# Editing a nanobody against a bacterial DUF2716 domain-containing protein

Target, the DUF2716 domain-containing protein: MEIYNINLNIHYSAPQEIWDKLERLYREMPNWNHFVNGCPQWYGSDGKLIEVSIESSGLQFYAELPSEEWNEWITLFKKSATKLLGYEVGEPEDGFEFHYYN

Starting nanobody, numbered sequentially rather than by an antibody scheme: EVQLLESGGGEVQPGGSLRLSCAASGFTISSYTMSWYRQAPGKQREWVSTIFRDGGTDYAESVKGRFTISRDNAKNTLYLQMSSLRAEDTAVYYCARYKGLHFLGGIDSIDVWGQGTLVTVKP

Predicted complex (target, then binder):
Amino acid sequence: MEIYNINLNIHYSAPQEIWDKLERLYREMPNWNHFVNGCPQWYGSDGKLIEVSIESSGLQFYAELPSEEWNEWITLFKKSATKLLGYEVGEPEDGFEFHYYN
Amino acid sequence: EVQLLESGGGEVQPGGSLRLSCAASGFTISSYTMSWYRQAPGKQREWVSTIFRDGGTDYAESVKGRFTISRDNAKNTLYLQMSSLRAEDTAVYYCARYKGLHFLGGIDSIDVWGQGTLVTVKP
Repeated sequence: MEIYNINLNIHYSAPQEIWDKLERLYREMPNWNHFVNGCPQWYGSDGKLIEVSIESSGLQFYAELPSEEWNEWITLFKKSATKLLGYEVGEPEDGFEFHYYN
Repeated sequence: EVQLLESGGGEVQPGGSLRLSCAASGFTISSYTMSWYRQAPGKQREWVSTIFRDGGTDYAESVKGRFTISRDNAKNTLYLQMSSLRAEDTAVYYCARYKGLHFLGGIDSIDVWGQGTLVTVKP
């Protein structure tokens, strides 16, 4: 069991239609649970957890999962979000640039 | 039981300073994105500043460099330090909590408002 904390290049300035698309994606991702204090959550039992929140540094994921399970989950999310949003979704630290909507 | 209570408003001269406070009860302030809004007489409520859960901040262009949003997690209190005040800053100032959902158009994402505190900058 490992702890992960990463940000993705999805900026808080995105219009509501982008967040509506992401909300549908959240519910389609494996192990969907429910919203906790307005934030999406996956798993929630057996010491396994994924949470996401909108932060100034990007869409921030916090996870407590075995590394192989986390790698599969986050890879699927990045691929699905890339297809959904029309630009490459990844971590800014790995050179993925934000798409700003101002 | 969730409540926000603003204080610190009053009358000031142009160029003056005020610090507004917003005491939160019934929830942990650092667990939410928080904002200040203001409403001048006869106008719509407008966004002033936001502090995100991770501590990042953003400001309306009209207040950048003059206003600073901050929070004290030990006191469960949000602040707005206002300086270089101008007549156009005259308004009722409200603190606001975002519901943590994805934005539905800014103000529609607010689930708790304070009662407001009046700031008057004399002409």

None of these binders has been made or assayed; all structures and effects on binding are predictions.

## Step 1: I29F and L101K

In the binder's CDR3, L101 grazes target G38 and I54, while I29 in CDR1 has no lasting contact with the target. With I29F and L101K, predicted affinity decreases, and the starting design is retained. The variant cannot be placed reliably on the target. A charged lysine may be a poor substitute for leucine beside a nonpolar surface, although the bulkier residue at 29 could also disturb CDR1.

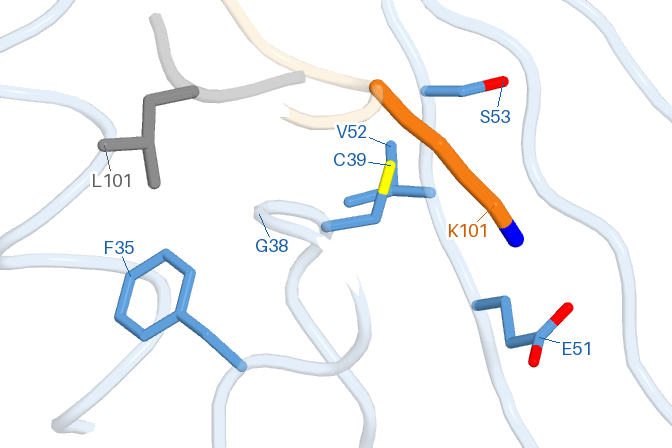
L101K overlaid on the starting pose, with the old side chain gray, the new one orange, and target residues including F35, G38 and E51 blue. Dashes in these pictures mark polar contacts in a single prediction; the text counts only contacts that most of the models share.

## Step 2: R53L, G56I and F103E

Binder R53 holds target E55 through a salt bridge and a backbone hydrogen bond, G56 brushes target S56, and F103 rests against target I54. The combination of R53L, G56I and F103E underperforms in silico and is dropped. No dependable binding geometry emerges. Leucine cannot form the salt bridge, and glutamate brings charge to a hydrophobic contact, so either could be responsible.

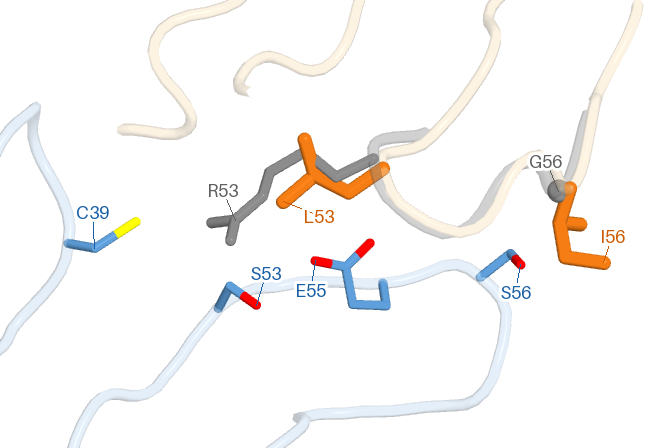
R53L and G56I overlaid on the starting pose, near target S53, E55 and S56.

## Step 3: F52L, F103T and L104Y

F52L removes a CDR2 ring that lies against target Y12, E55 and S56. F103T and L104Y change the residues that meet target I54 and Q16, respectively. The set is predicted to be deleterious and is not kept. Its new contacts are uncertain, but reshaping both loops at once probably spoils their fit.

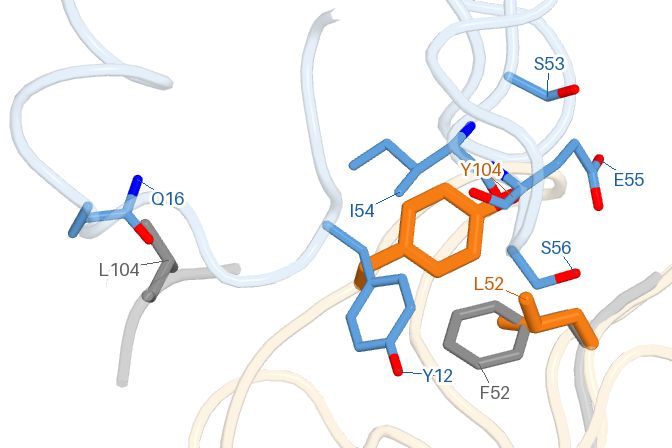
L104Y and F52L overlaid on the starting pose, with target Y12, Q16 and E55.

## Step 4: D58E, L101G and I107L

Binder D58 presses against target Y12 and hydrogen-bonds to it. D58E lengthens that side chain, L101G deletes the one skirting target G38 and I54, and I107L alters a residue with no stable contact. Predicted affinity decreases, so the edits are discarded. The binder's position is unresolved. Glycine may loosen CDR3, and the longer acid may fit less well beside target Y12.

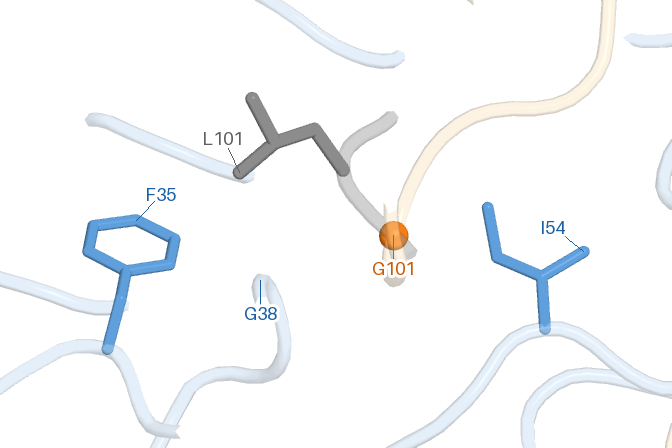
L101G overlaid on the starting pose, near target F35, G38 and I54.

## Step 5: F52R, D58M and F103T

F52R and D58M replace binder residues that both touch target Y12, while F103T removes the ring beside target I54. The variant underperforms the starting design in silico and is set aside. It has no trustworthy pose. A plausible cause is that the target tyrosine loses an aromatic neighbor and a hydrogen-bonding carboxylate together.

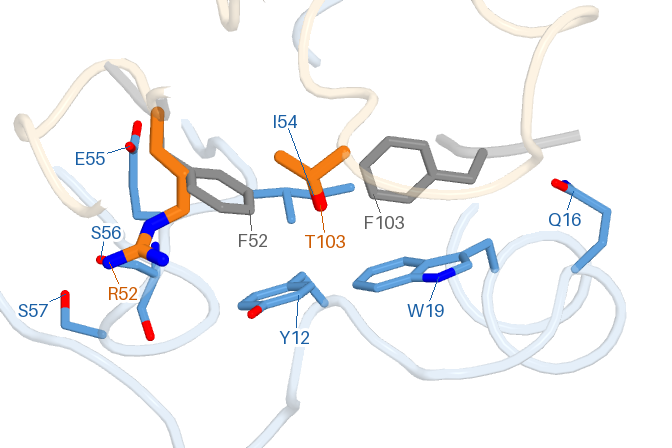
F52R and F103T overlaid on the starting pose, with target Y12, W19 and I54.

## Step 6: F52N, R53K and L104F

Binder F52 covers target Y12, E55 and S56, R53 pairs with target E55, and L104 leans on target Q16. F52N, R53K and L104F are together predicted to be deleterious, and none is adopted. The complex is too uncertain to assign contacts. Keeping a positive charge at 53 is evidently insufficient here, perhaps because asparagine offers much less packing surface than phenylalanine.

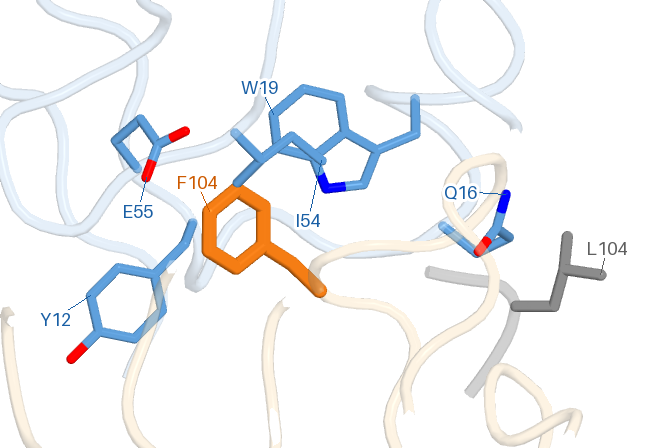
L104F overlaid on the starting pose, among target Y12, Q16 and W19.

## Step 7: F52Y and F103M

F52Y adds a hydroxyl to the ring beside target Y12, E55 and S56, and F103M puts a flexible chain where a ring meets target I54. Predicted affinity decreases, leaving the starting design in place. Even these mild edits yield no clear binding mode. The hydroxyl might lack room or a partner, but its effect cannot be separated from that of methionine.

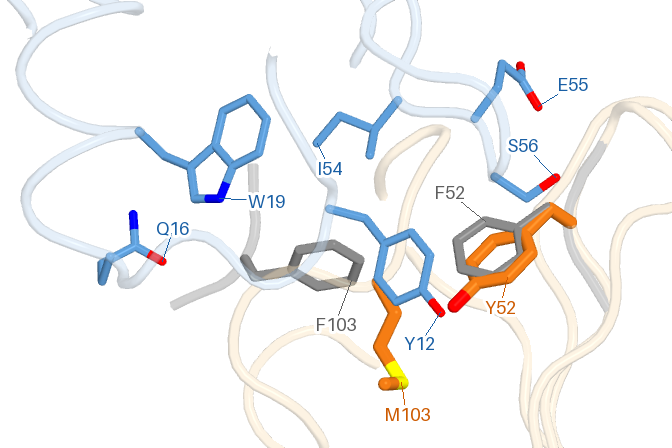
F52Y and F103M overlaid on the starting pose, with target Y12, I54 and E55.

## Step 8: G56L and D58V

Within CDR2, G56 lightly touches target S56, and D58 hydrogen-bonds to target Y12. The G56L and D58V pair underperforms in silico and is rejected. Its placement is unreliable. Valine cannot reproduce the aspartate's hydrogen bond, and leucine may strain a turn that relies on glycine's backbone freedom.

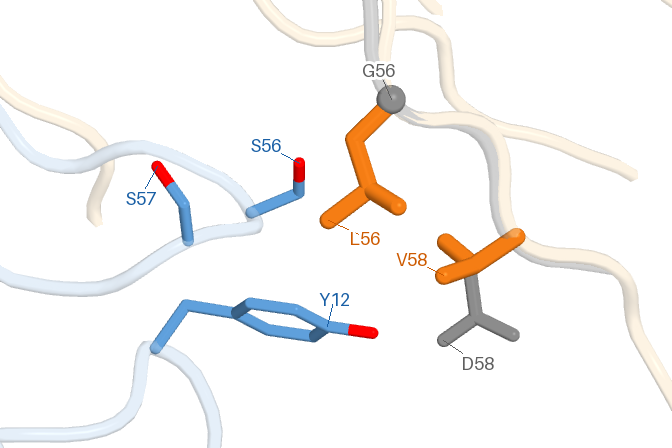
D58V and G56L overlaid on the starting pose, beside target Y12, S56 and S57.

## Step 9: T33V, K99P and L101K

These binder positions make only glancing contacts: T33 with target I54, K99 with target N37 and G38, and L101 with target G38 and I54. Introducing T33V, K99P and L101K is predicted to be deleterious, and the edits are dropped. No convincing pose results. Proline restricts the backbone and removes an amide hydrogen, so it may distort CDR3 even from a peripheral position.

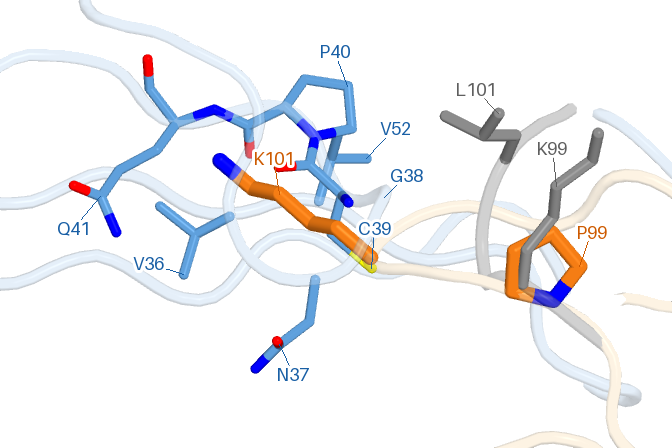
L101K and K99P overlaid on the starting pose, near target N37, G38 and P40.

## Step 10: G56R and L101D

G56R and L101D add charges where the binder skims target S56 and target G38 and I54, respectively. Predicted affinity decreases, and neither edit is kept. The new contacts cannot be established. As with lysine, aspartate at 101 may pay a cost for shedding water without finding a partner, while arginine could hinder the CDR2 turn.

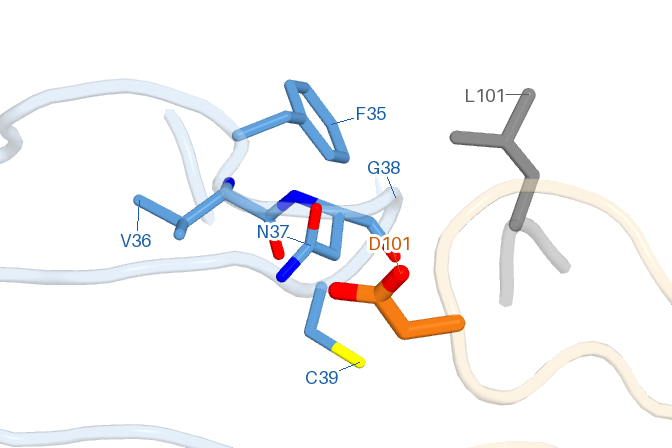
L101D overlaid on the starting pose, near target F35, N37 and G38.

## Step 11: F52H, R53N and K99T

Binder F52 and R53 both engage target E55, by packing and by charge pairing, while K99 just reaches target N37 and G38. With F52H, R53N and K99T, the design underperforms in silico and is discarded. Its orientation on the target is poorly defined. Losing the salt bridge and making the neighboring ring more polar could undermine CDR2.

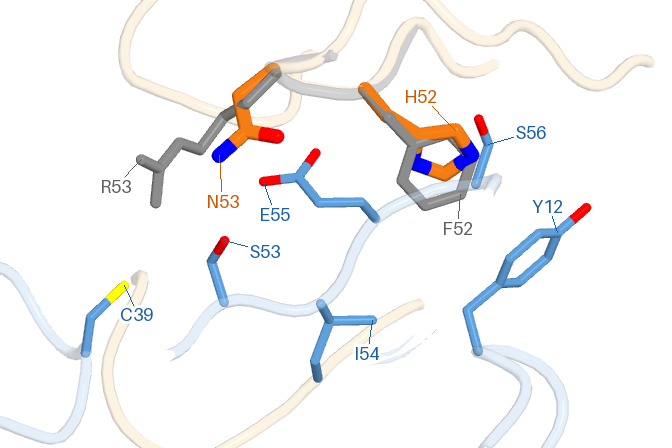
F52H and R53N overlaid on the starting pose, with target Y12, E55 and S56.

## Step 12: K99P and L101K

K99P and L101K again replace the CDR3 residues that brush target G38, this time with binder T33 intact. The pair is predicted to be deleterious and is not carried forward. Once more the pose is uncertain. The loss in step 9 therefore does not require T33V, although the proline and the lysine remain confounded.

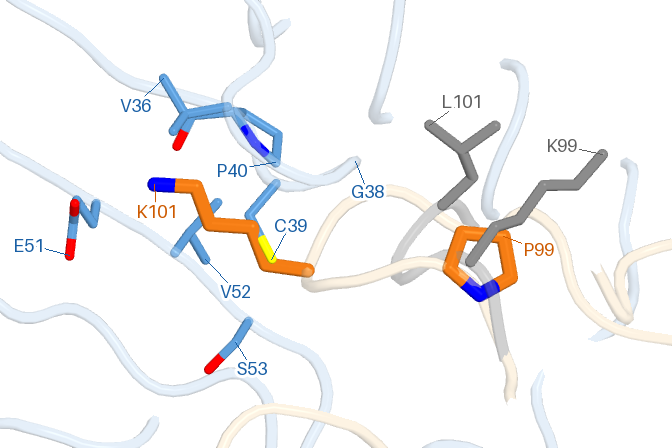
L101K and K99P overlaid on the starting pose, with target G38, P40 and E51.

## Step 13: R53N and H102T

R53N removes the charge that pairs with target E55, and H102T shrinks a residue nestled against target W19, Y26 and I54. Predicted affinity decreases, so the starting design stands. There is no reliable complex to inspect, but giving up an ion pair and a ring's packing surface together is a reasonable explanation.

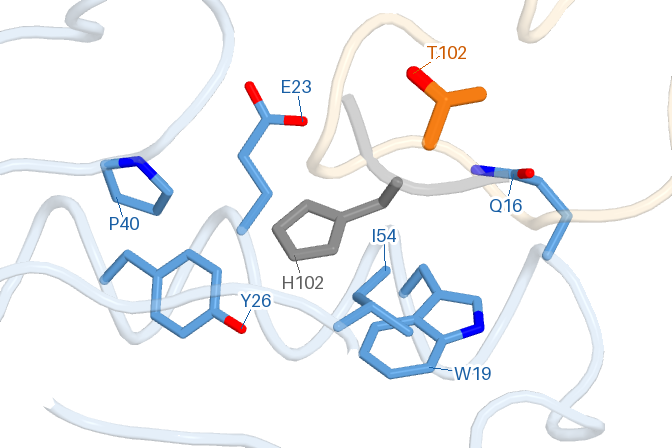
H102T with target residues including W19, Y26 and I54.

## Step 14: Y32T, G56V and G100Q

Binder Y32 grazes target N37, G56 grazes target S56, and G100 lies loosely along target N37, G38 and C39. The Y32T, G56V and G100Q variant underperforms in silico and is not retained. It settles into no credible pose. The glycines may permit backbone shapes or close approaches that larger residues cannot, though the lost tyrosine ring may also matter.

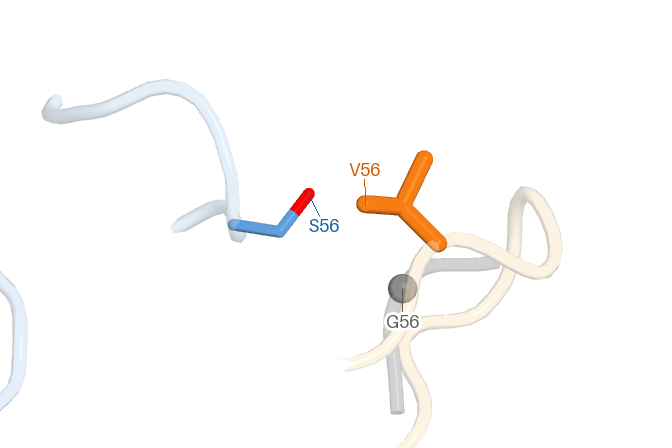
G56V beside target S56.

## Step 15: K99H and L104I

K99H places a ring where lysine just reaches target N37 and G38. L104I moves the branch point of the side chain resting on target Q16. Predicted affinity increases greatly, and this variant becomes the best design so far.

The binder shifts on the target. I104 now lies against target Y12, while H99 only brushes target G38. Elsewhere, Y32 settles onto target N37, R53 gains a salt bridge to target E51, and H102 hydrogen-bonds to target Q16. In exchange, H102 loses its packing with target W19, and F103 its packing with target I54. The benefit seems to come from reseating the whole interface, and neither edit can be credited alone.

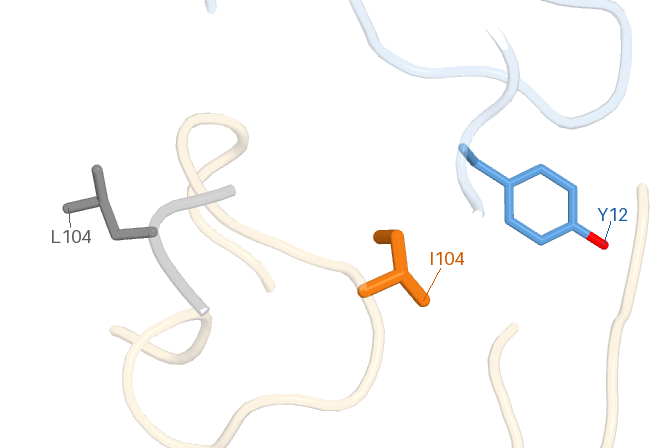
L104I beside target Y12, with the old binder overlaid on the new pose.

## Step 16: T57W, H99L and I104F

In the shifted pose, binder I104 sits against target Y12, T57 marginally contacts the same tyrosine, and H99 skims target G38. T57W, H99L and I104F are predicted to be deleterious, so the step 15 design is kept.

The larger rings add little: W57 only grazes target Y12, and F104 touches target Y12 and W19 lightly. L99 has no persistent contact. The links that binder Y32, R53 and H102 had gained to target N37, E51 and Q16 all disappear, suggesting that the new side chains disturb the seating that supports them.

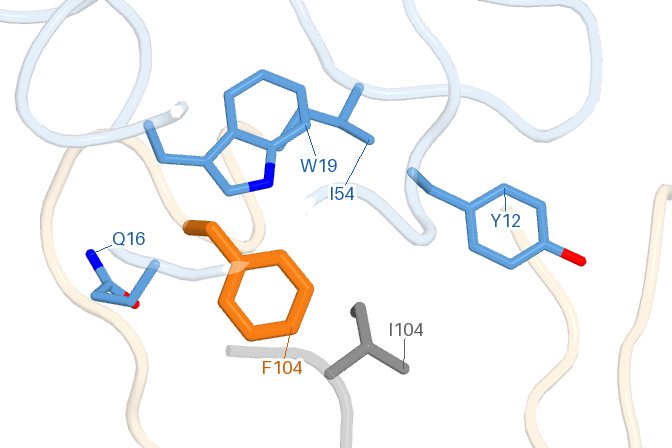
I104F near target Y12, Q16 and W19, with the old binder overlaid on the new pose.

## Step 17: L101I, H102F and F103A

Binder L101 now rests on target E23 and F35. H102 and F103 both lie against target Q16 and hydrogen-bond to it, F103 through its backbone. With L101I, H102F and F103A, the variant outperforms the best design so far in silico, and all three edits are carried forward.

I101 keeps leucine's contacts and also reaches target P40. F102 gives up histidine's hydrogen bond but stays against target Q16, and A103 retains both its packing and its backbone bond, which needs no ring. Nearby, H99 now meets target F35, and G100 forms a main-chain hydrogen bond with the backbone of target G38. Together, the edits probably let CDR3 fit more closely along this stretch.

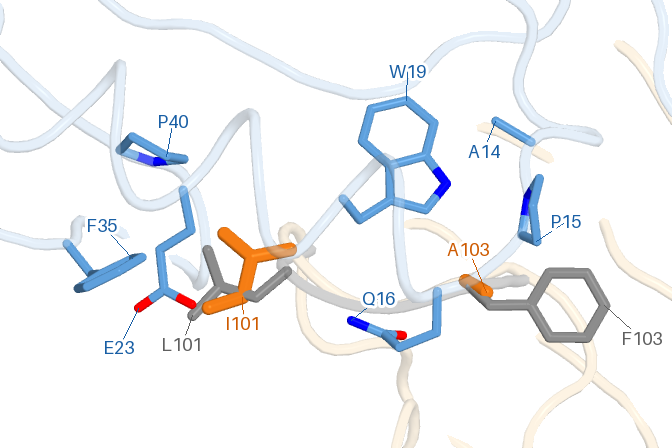
L101I and F103A with target Q16, E23, F35 and P40.

## Step 18: D58E and D108N

D58E extends the acid that touches and hydrogen-bonds to target Y12, while D108N neutralizes a CDR3 residue with no sustained target contact. Predicted affinity decreases sharply, and the step 17 design is retained. The binder can no longer be positioned with confidence. Glutamate may be too long for its site, or binder D108 may help shape CDR3 from within.

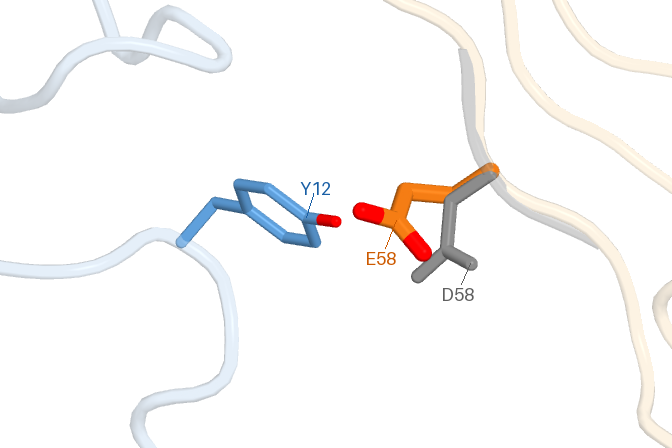
D58E overlaid on the earlier pose, beside target Y12.

## Step 19: I29L, D58E and Y98F

Here D58E, at the contact with target Y12, accompanies I29L, which is away from the interface, and Y98F, which removes the hydroxyl from a ring grazing target I54. The set is predicted to be strongly deleterious and is dropped.

E58 preserves both interactions with target Y12, F98 lies more fully against target I54, and R53 gains packing with target C39 and S53. However, R53 loses its salt bridge to target E55, and binder D54 loses hydrogen bonds to target S57 and the backbone of target S56. The longer acid may keep its own partner by displacing the rest of CDR2. That would fit steps 4 and 18, although D58E is never tested alone.

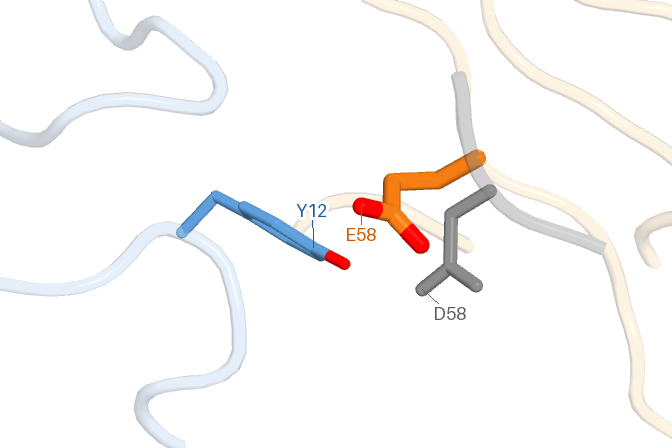
D58E beside target Y12.

## The resulting design and what the target favors

The best design overall comes from step 17 and carries K99H, L101I, H102F, F103A and L104I. It far outperforms the starting design in silico, and its interface is predicted with moderate confidence.

Final sequence: EVQLLESGGGEVQPGGSLRLSCAASGFTISSYTMSWYRQAPGKQREWVSTIFRDGGTDYAESVKGRFTISRDNAKNTLYLQMSSLRAEDTAVYYCARYHGIFAIGGIDSIDVWGQGTLVTVKP

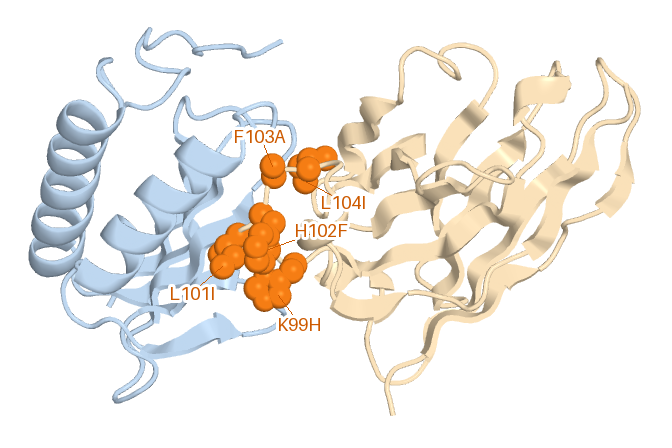
The whole final complex, with the target pale blue, the binder pale orange, and side chains that differ from the start as orange spheres.

The predictions favor leaving CDR2 as it is. Binder F52 supplies a ring against target Y12, I54, E55 and S56, R53 a positive charge for target E55, and D58 a short acid for target Y12. Binder D54, which is never edited, hydrogen-bonds to target E55, S56 and S57 despite the like charge of that glutamate. In CDR1, the Y32 ring rests on target N37.

In CDR3, the predictions favor fit over bulk. The preferred combination has histidine at 99 against target F35, glycine at 100 bonded to target G38, and isoleucine at 101 against target E23, F35 and P40. Phenylalanine at 102 and a small alanine at 103 meet target Q16, and isoleucine at 104 meets target Y12.

The predictions disfavor variants that replace binder F52, R53 or D58, add side chains at G56 or G100, or place proline at 99, a charge or glycine at 101, or an aromatic ring at 104. Because every edit comes with others, these preferences apply most securely to the combinations tried.